Side-chain recognition between a minibinder and a DUF1934 protein

The starting design is a helical minibinder of 92 residues, set against a DUF1934 domain-containing protein from Negativicoccus succinicivorans. All structures and binding effects described here are computed, not measured.

Target sequence: MKAVIITVNTLQRDENGQEESIELTTKGTYEKQGDVQILCYDESSLTGLTGTRTTLKLFPHSLVLMRDGKITQQQEFLPGTSQKSLYETPFGNVTLTMYTHELTHTLTNGEGEIELRYDVALEGVHANYNELIIRSREDGTN

Starting binder sequence: MEEEEEEEFDFRISINLLRRFLKFIIRHNRKKFEDLAKQLQEVLDSNDLFNLEYLEKLYDLIEKLMEANGGKFPKIYEALKKIVEALMEAQQ

Predicted structure:
């Protein structure tokens, strides 16, 4: 398990073309288990998910996002497919459906980038288009 | 003197979920139910979600919009009502 600095850039676009973007830079961890690379970090008020820990499992051709804490979720992103997840909140559960347009990554030994483009549907109705860019680098402090 | 023994209510996650779900139903209903969607947007823009009168108006508008659209997205409307109820209880 290696200490890393993770930068998460999110762009969200609604049906009217209105865009919102968020950048989070935080400390996290990196590890590799077989051919699966794992990034883990805590969410913050910037993302509206304070009290939630996010784990990203990067497979060669897919990405699994897991959230645990105030929000519970497990979401697969597999290019060219729609995948459902249960978005569990203190006020009830809702179904998300993610259609993944593209997943590219250059992550090696905790350094590099993951880029994801997808659409989100909430309870079966399209909500927004998303771009997610995750950059990771070794935390060089000892 | 009686101390609170229950878990601390997390206003931040509640408000963020409220805003996310409210934006969704506003955008989905903007064309068909423009007046109700506009009123909901005005309450959301007021940035006064700790005001009981605004929370009561918000609850009423959510119910009116749910009825107008035939109960579409029942889980979203249920979550919205629960969040608003929790916020109102926290004010009392």
């Amino acid at each position: 398990m290696k200490a890393v600095i993770i930068t998460v850039n999110t762009l969200q676009r609604d049906e009217n073309g209105q865009e919102e973007s968020i950048e989070l830079t935080t400390k996290g961890t990196y590890e590799k288990q077989g051919d699966v690379q794992i990034l883990c970090y805590d969410e913050s008020s910037l993302t509206g998910l304070t009290g939630t820990r996010t784990t990203l499992k990067l497979f060669p051709h897919s990405l699994v996002l897991m959230r645990d804490g105030k929000i519970t979720q497990q979401q697969e992103f597999l290019p060219g497919t729609s995948q459902k997840s249960l978005y569990e909140t203190p006020f009830g559960n809702v179904t998300l459906t993610m259609y993944t347009h593209e997943l590219t990554h250059t992550l090696t030994n905790g350094e590099g980038e993951i880029e994801l483009r997808y659409d989100v549907a909430l309870e079966g109705v399209h909500a927004n288009y998303n771009e997610l860019i995750i950059r990771s680098r070794e935390d060089g402090t000892n | 003197m009686e101390e609170e023994e229950e878990e601390e209510f997390d206003f931040r996650i509640s408000i963020n979920l409220l805003r996310r779900f409210l934006k969704f139903i506003i955008r989905h209903n903007r064309k068909k139910f423009e007046d109700l969607a506009k009123q909901l947007q005005e309450v959301l823009d007021s940035n006064d979600l700790f005001n009981l009168e605004y929370l009561e108006k918000l609850y009423d508008l959510i119910e009116k919009l749910m009825e107008a659209n035939g109960g579409k997205f029942p889980k979203i409307y249920e979550a919205l009502k629960k969040i608003v109820e929790a916020l109102m209880e926290a004010q009392q």

The binder lays its first and fourth helices across the target's strands and loops. Binder Ile13 and Leu17 meet target Ile71, while Phe21, Phe24 and Ile76 gather around target Leu122. Target Phe91 lies between the two helices, and salt bridges join binder Asp10, Lys23 and Arg27 to target Lys70, Glu20 and Asp14, respectively. Each candidate carries substitutions in the binder and is compared with the parent sequence, the best design up to that point.

The Phe9 to Ser, Phe21 to Met form of the binder is predicted to grip the target far less tightly. No reliable binding arrangement emerges. Phe9, in a loop, has no steady target contact in the parent, whereas Phe21 rests on target Val94 and Leu122. Losing either ring could disturb the fold or the interface, and the two effects cannot be separated.

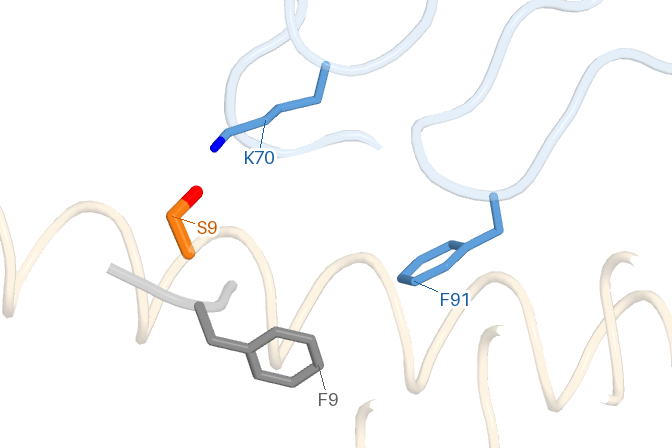
Phe9 to Ser, overlaid on the parent's pose near target Lys70 and Phe91, with the old side chain gray, the new one orange and target residues blue. Each close-up shows one of several predicted models, with close polar atoms joined by dashes; the description keeps to bonds found in a majority of the models.

Bearing Asp10 to Leu and Phe24 to Met, the binder is expected to bind far less strongly. Its placement on the target is uncertain. Leucine cannot keep the salt bridge to target Lys70, and methionine replaces a rigid ring against target Leu122, Val125 and Ala127 with a flexible chain. Either may contribute.

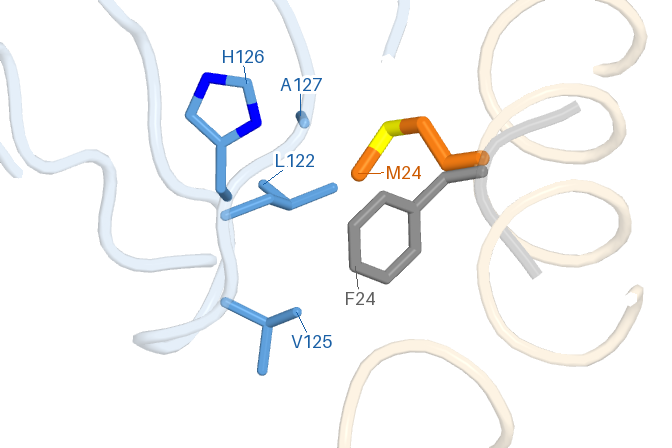
Phe24 to Met, overlaid on the parent's pose beside target Leu122, Val125 and Ala127.

With Phe73 to Trp and Ile83 to Leu introduced, predicted affinity falls. The new residues keep the old partners, target Val125 and Phe91 respectively, but binder Ile76 loses touch with target Val94. One or both changes of shape may displace the fourth helix.

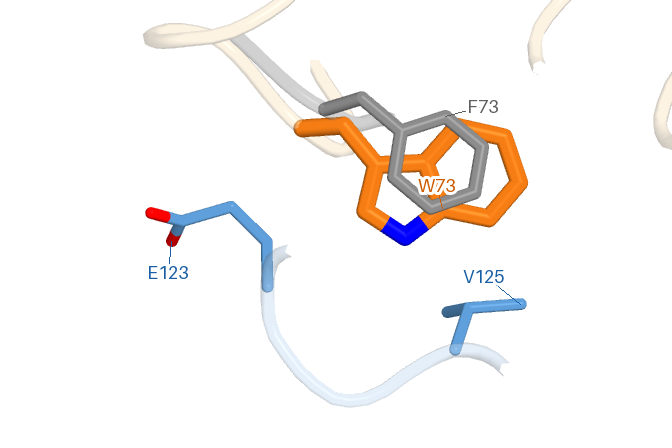
Phe73 to Trp near target Glu123 and Val125.

As for Arg27 to Lys, this candidate is modelled to bind much like the parent. On the first helix, lysine gives up arginine's salt bridge to target Asp14, lies against Glu15, and hydrogen-bonds to His126 and the backbone of Ala127. One set of polar contacts seems to replace another, and arginine stays.

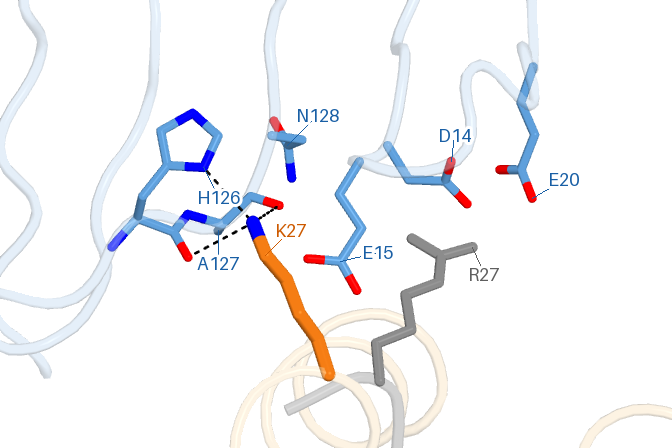
Arg27 to Lys among target Asp14, Glu15, His126 and Ala127.

The predicted effect of Ile13 to Phe on binding is positive. Isoleucine, early in the first helix, touches target Leu49 and Ile71. The ring keeps Ile71 and, in place of Leu49, reaches Lys70 and Pro90. Its broad face probably covers these loops better, since both proline and the hydrocarbon part of lysine suit an aromatic neighbour. This candidate becomes the parent sequence.

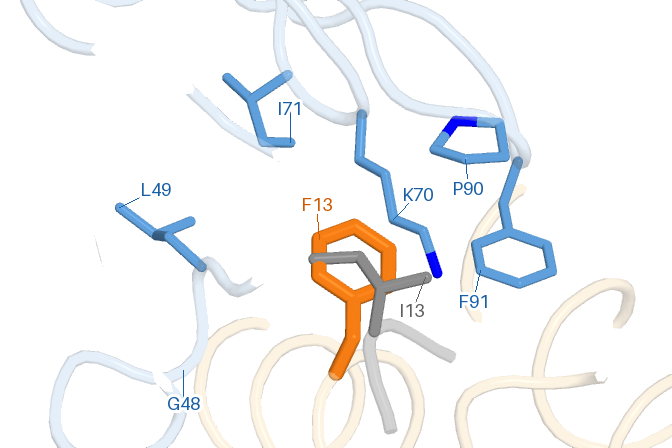
Ile13 to Phe beside target Leu49, Lys70, Ile71 and Pro90.

The Ala86 to Ile form is expected to grip the target less tightly. Both residues contact target Phe91 from the fourth helix, and binder Phe13 now touches that ring too. The contacts do not explain the decline, though a branched side chain may crowd a space that suits a methyl group. Alanine is retained.

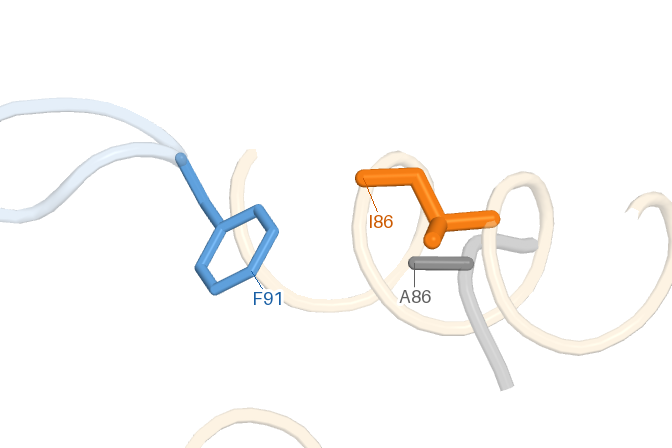
Ala86 to Ile against target Phe91.

Bearing Arg27 to Lys, now alongside Phe13, the binder has essentially unchanged predicted binding strength. In this parent, arginine touches target Ala127 and hydrogen-bonds to the His126 backbone. Lysine bonds to the backbone of both and forms a salt bridge with Glu15. Either flexible cation apparently finds partners here, and the parent stands.

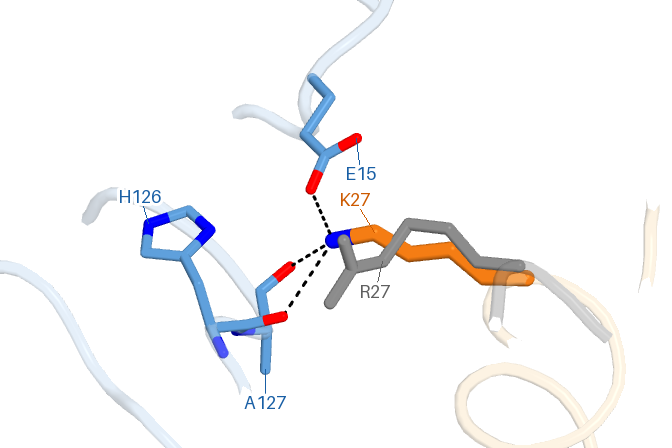
Arg27 to Lys near target Glu15, His126 and Ala127.

With Phe24 to Val introduced, computed affinity rises. Valine keeps the ring's nonpolar partners, target Leu122, Val125 and Ala127. Elsewhere on the first helix, Phe21 gains contact with target Tyr87, and His28 with target Val125. The smaller side chain may let the helix settle closer to the strands. Val24 joins Phe13 in the parent sequence.

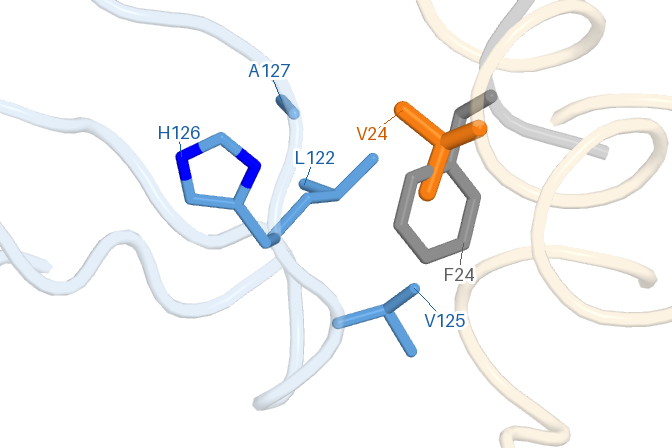
Phe24 to Val against target Leu122, Val125 and Ala127.

In the case of Lys75 to Gly, the candidate is predicted to bind about as tightly as the parent. Lysine, on the fourth helix, lies along target Glu123. Without that side chain, the binder backbone at positions 75 and 76 hydrogen-bonds to Glu123, perhaps offsetting the loss. The substitution is not adopted.

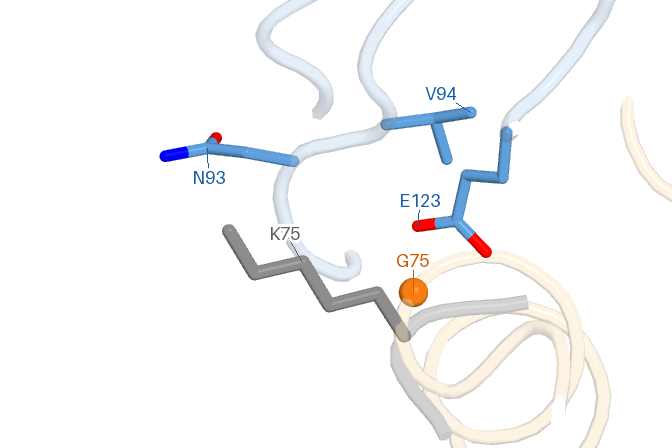
Lys75 to Gly near target Asn93, Val94 and Glu123.

The modelled effect of Asn47 to Pro on binding is neutral. Neither residue makes steady contact with the target from this binder loop, which appears to tolerate proline's restricted backbone. The parent is unchanged.

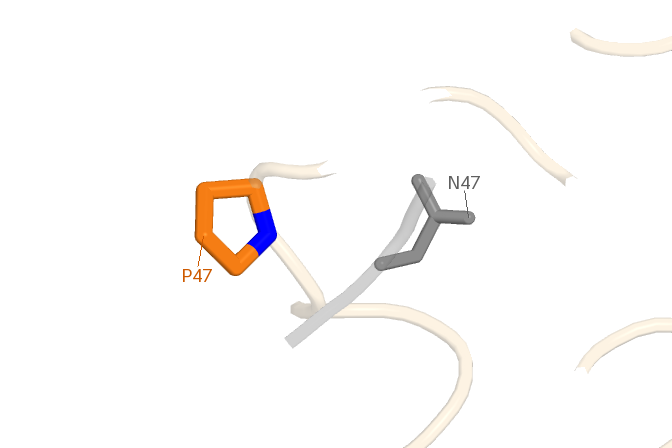
Asn47 to Pro, with the parent overlaid on the candidate's pose and no target residue close enough to draw.

The Phe21 to Glu, Phe73 to Met form is predicted to grip the target far less tightly. It finds no dependable pose. In the parent, Phe21 contacts target Tyr87, Val94 and Leu122, and Phe73 contacts Val125. A carboxylate would be costly to bury on such a nonpolar surface, but the loss of the Phe73 ring may also matter.

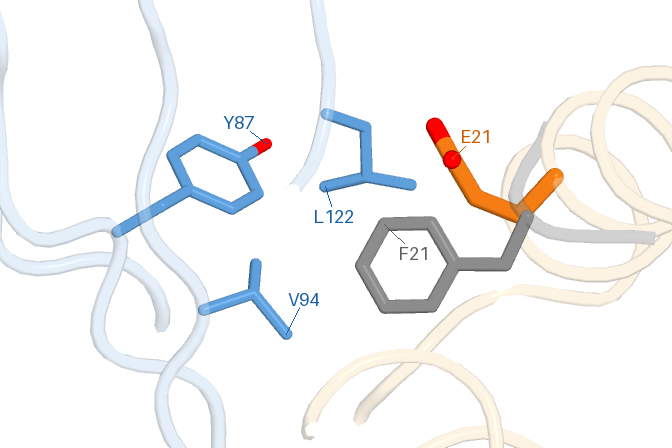
Phe21 to Glu, overlaid on the parent's pose among target Tyr87, Val94 and Leu122.

Bearing Asp10 to Tyr and Phe21 to Val, the binder is expected to bind far less strongly. Here too its position is unresolved. Tyrosine removes the charge paired with target Lys70, and valine may be too short to span Tyr87, Val94 and Leu122. Every candidate altering Asp10 or Phe21 has fared badly, though always with a second substitution present.

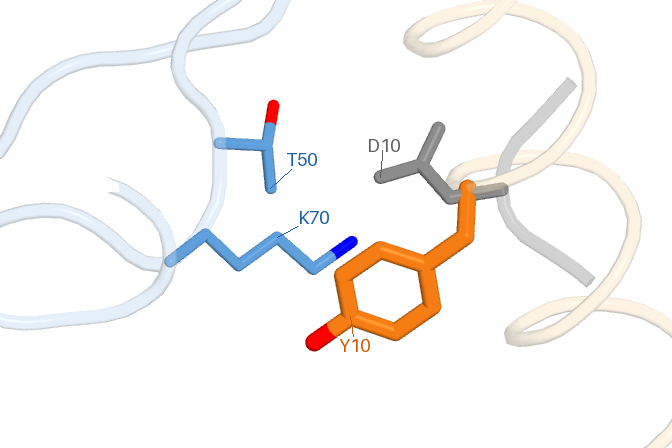
Asp10 to Tyr, overlaid on the parent's pose near target Thr50 and Lys70.

With Arg20 to Gln and Lys75 to Ser introduced, predicted affinity falls. Arg20, on the first helix, only grazes target Leu49 and Tyr87, and glutamine grazes just Tyr87. Serine replaces lysine's contact with target Glu123 by a hydrogen bond. These small differences give no clear cause, although the pair does remove two positive charges facing an acidic target.

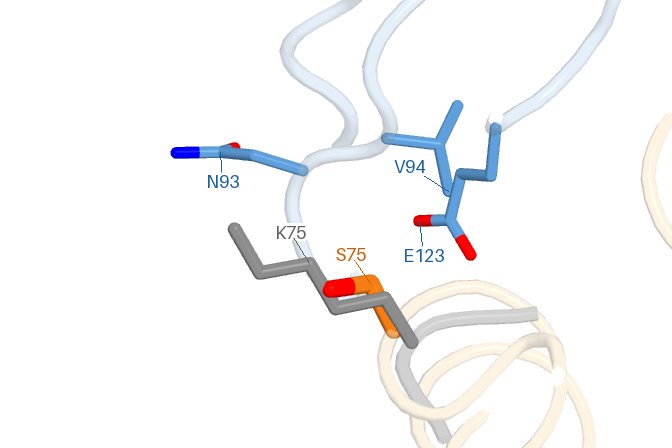
Lys75 to Ser near target Asn93, Val94 and Glu123.

For Arg20 to Phe, modelled binding is much the same as the parent's. The ring merely brushes target Tyr87, much as arginine does, while binder Phe21 loses its contact with that tyrosine. Aromatic character alone seems to add little here, and arginine stays.

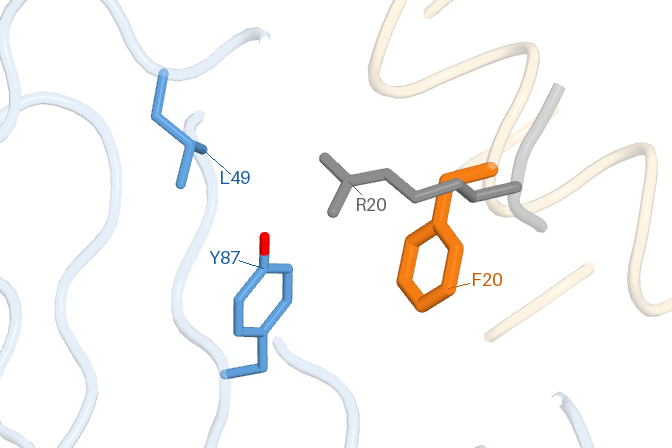
Arg20 to Phe near target Leu49 and Tyr87.

The predicted effect of Arg30 to Trp on binding is neutral. Arginine, late in the first helix, lies just within reach of target Asn16, and tryptophan finds no steady partner. The position is probably too peripheral for a large ring to help, and it is left as it was.

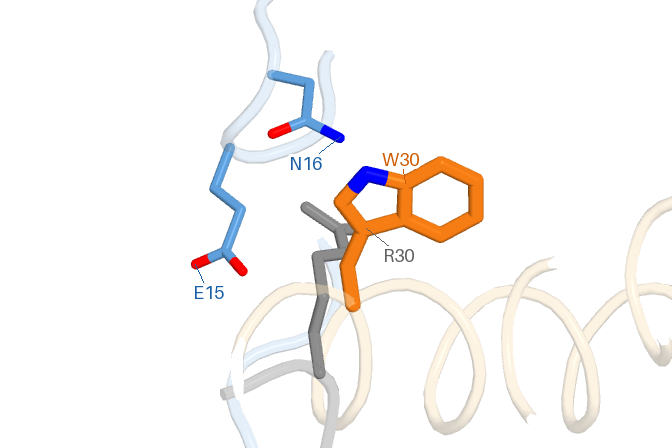
Arg30 to Trp near target Glu15 and Asn16.

The Arg12 to Glu, Arg20 to Trp form is predicted to grip the target more tightly. Glu12 touches target Ser45, as arginine did. Trp20 turns a glancing contact into packing against target Tyr87 and Leu96 and hydrogen-bonds to Asn128, although binder Phe21 loses Tyr87. Indole offers greater reach than phenylalanine's ring, along with a hydrogen-bond donor. That is a plausible explanation, but the charge reversal at position 12 may contribute, and neither change is tested alone. Both enter the parent sequence.

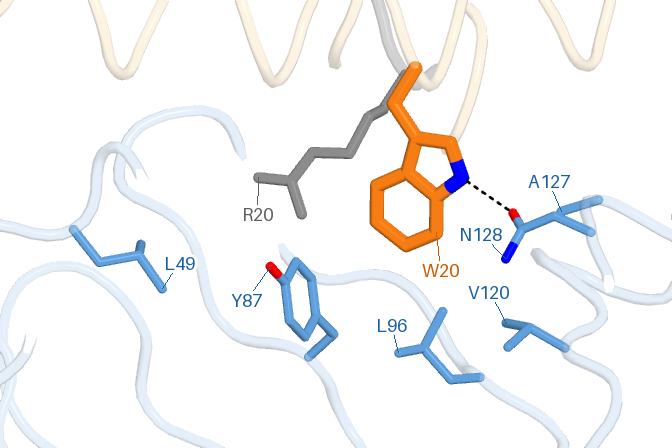
Arg20 to Trp among target Tyr87, Leu96 and Asn128.

Bearing Lys75 to Gly on this new parent, the binder is expected to bind with about the same strength. Backbone hydrogen bonds from positions 75 and 76 again replace lysine's contact with target Glu123, and binder Trp20 trades target Leu96 for Leu122. The exchanges appear to balance, and lysine is kept.

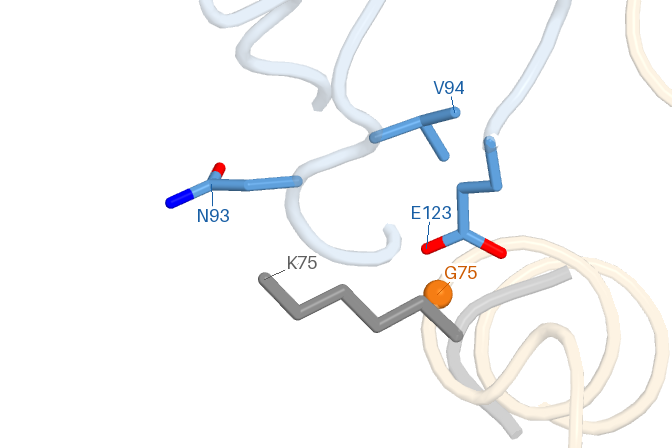
Lys75 to Gly beside target Asn93, Val94 and Glu123.

With Lys82 to Asn introduced, computed affinity holds steady. Both residues lie against target Phe91 from the fourth helix, and asparagine adds a hydrogen bond to its backbone. Such a bond may only replace one with water, and the substitution is not carried forward.

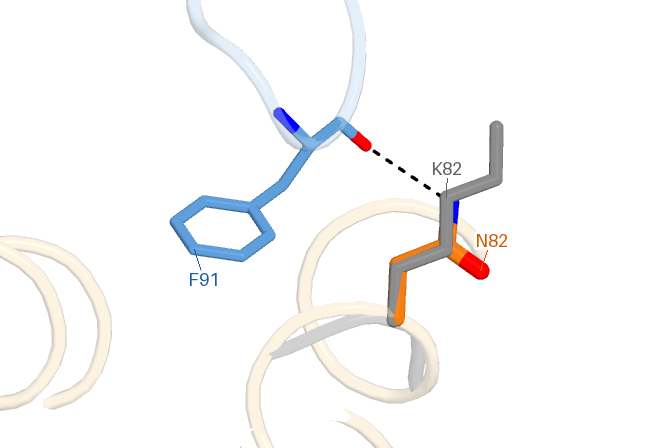
Lys82 to Asn beside target Phe91.

The best design overall carries Arg12 to Glu, Ile13 to Phe, Arg20 to Trp and Phe24 to Val, all on the first helix. It is predicted to bind far better than the starting design, with a confidently modelled interface.

Final binder sequence: MEEEEEEEFDFEFSINLLRWFLKVIIRHNRKKFEDLAKQLQEVLDSNDLFNLEYLEKLYDLIEKLMEANGGKFPKIYEALKKIVEALMEAQQ

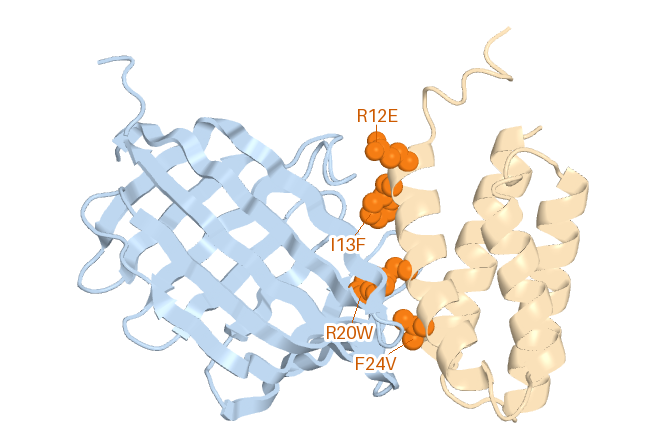
The final complex, with the target pale blue, the binder pale orange and the side chains that differ from the start as orange spheres.

The predictions favor a binder that covers the target's nonpolar surface with side chains sized to each site. At binder position 13, they favor an aromatic ring among target Leu49, Lys70, Ile71, Pro90 and Phe91. At 24, compact valine is preferred to phenylalanine against target Leu122, Val125 and Ala127. Tryptophan at 20, reaching target Tyr87, Leu96 and Asn128, is favored in combination with Glu12. Target Phe91 is enclosed by binder Ser14, Leu17, Lys82, Ile83 and Ala86, and the last of these is better left small.

On the evidence of paired substitutions only, the predictions also favor keeping binder Phe21 over target Val94 and Leu122, an acid at 10 opposite target Lys70, and Phe73 and Ile83 as they are. Binder positions 27, 30, 47, 75 and 82 tolerate the single substitutions tried, and new polar contacts at the rim bring no clear predicted gain. The changes to avoid are added bulk at 86, charge on the nonpolar patch beneath Phe21, and, more tentatively, loss of that ring or of the salt bridge to target Lys70.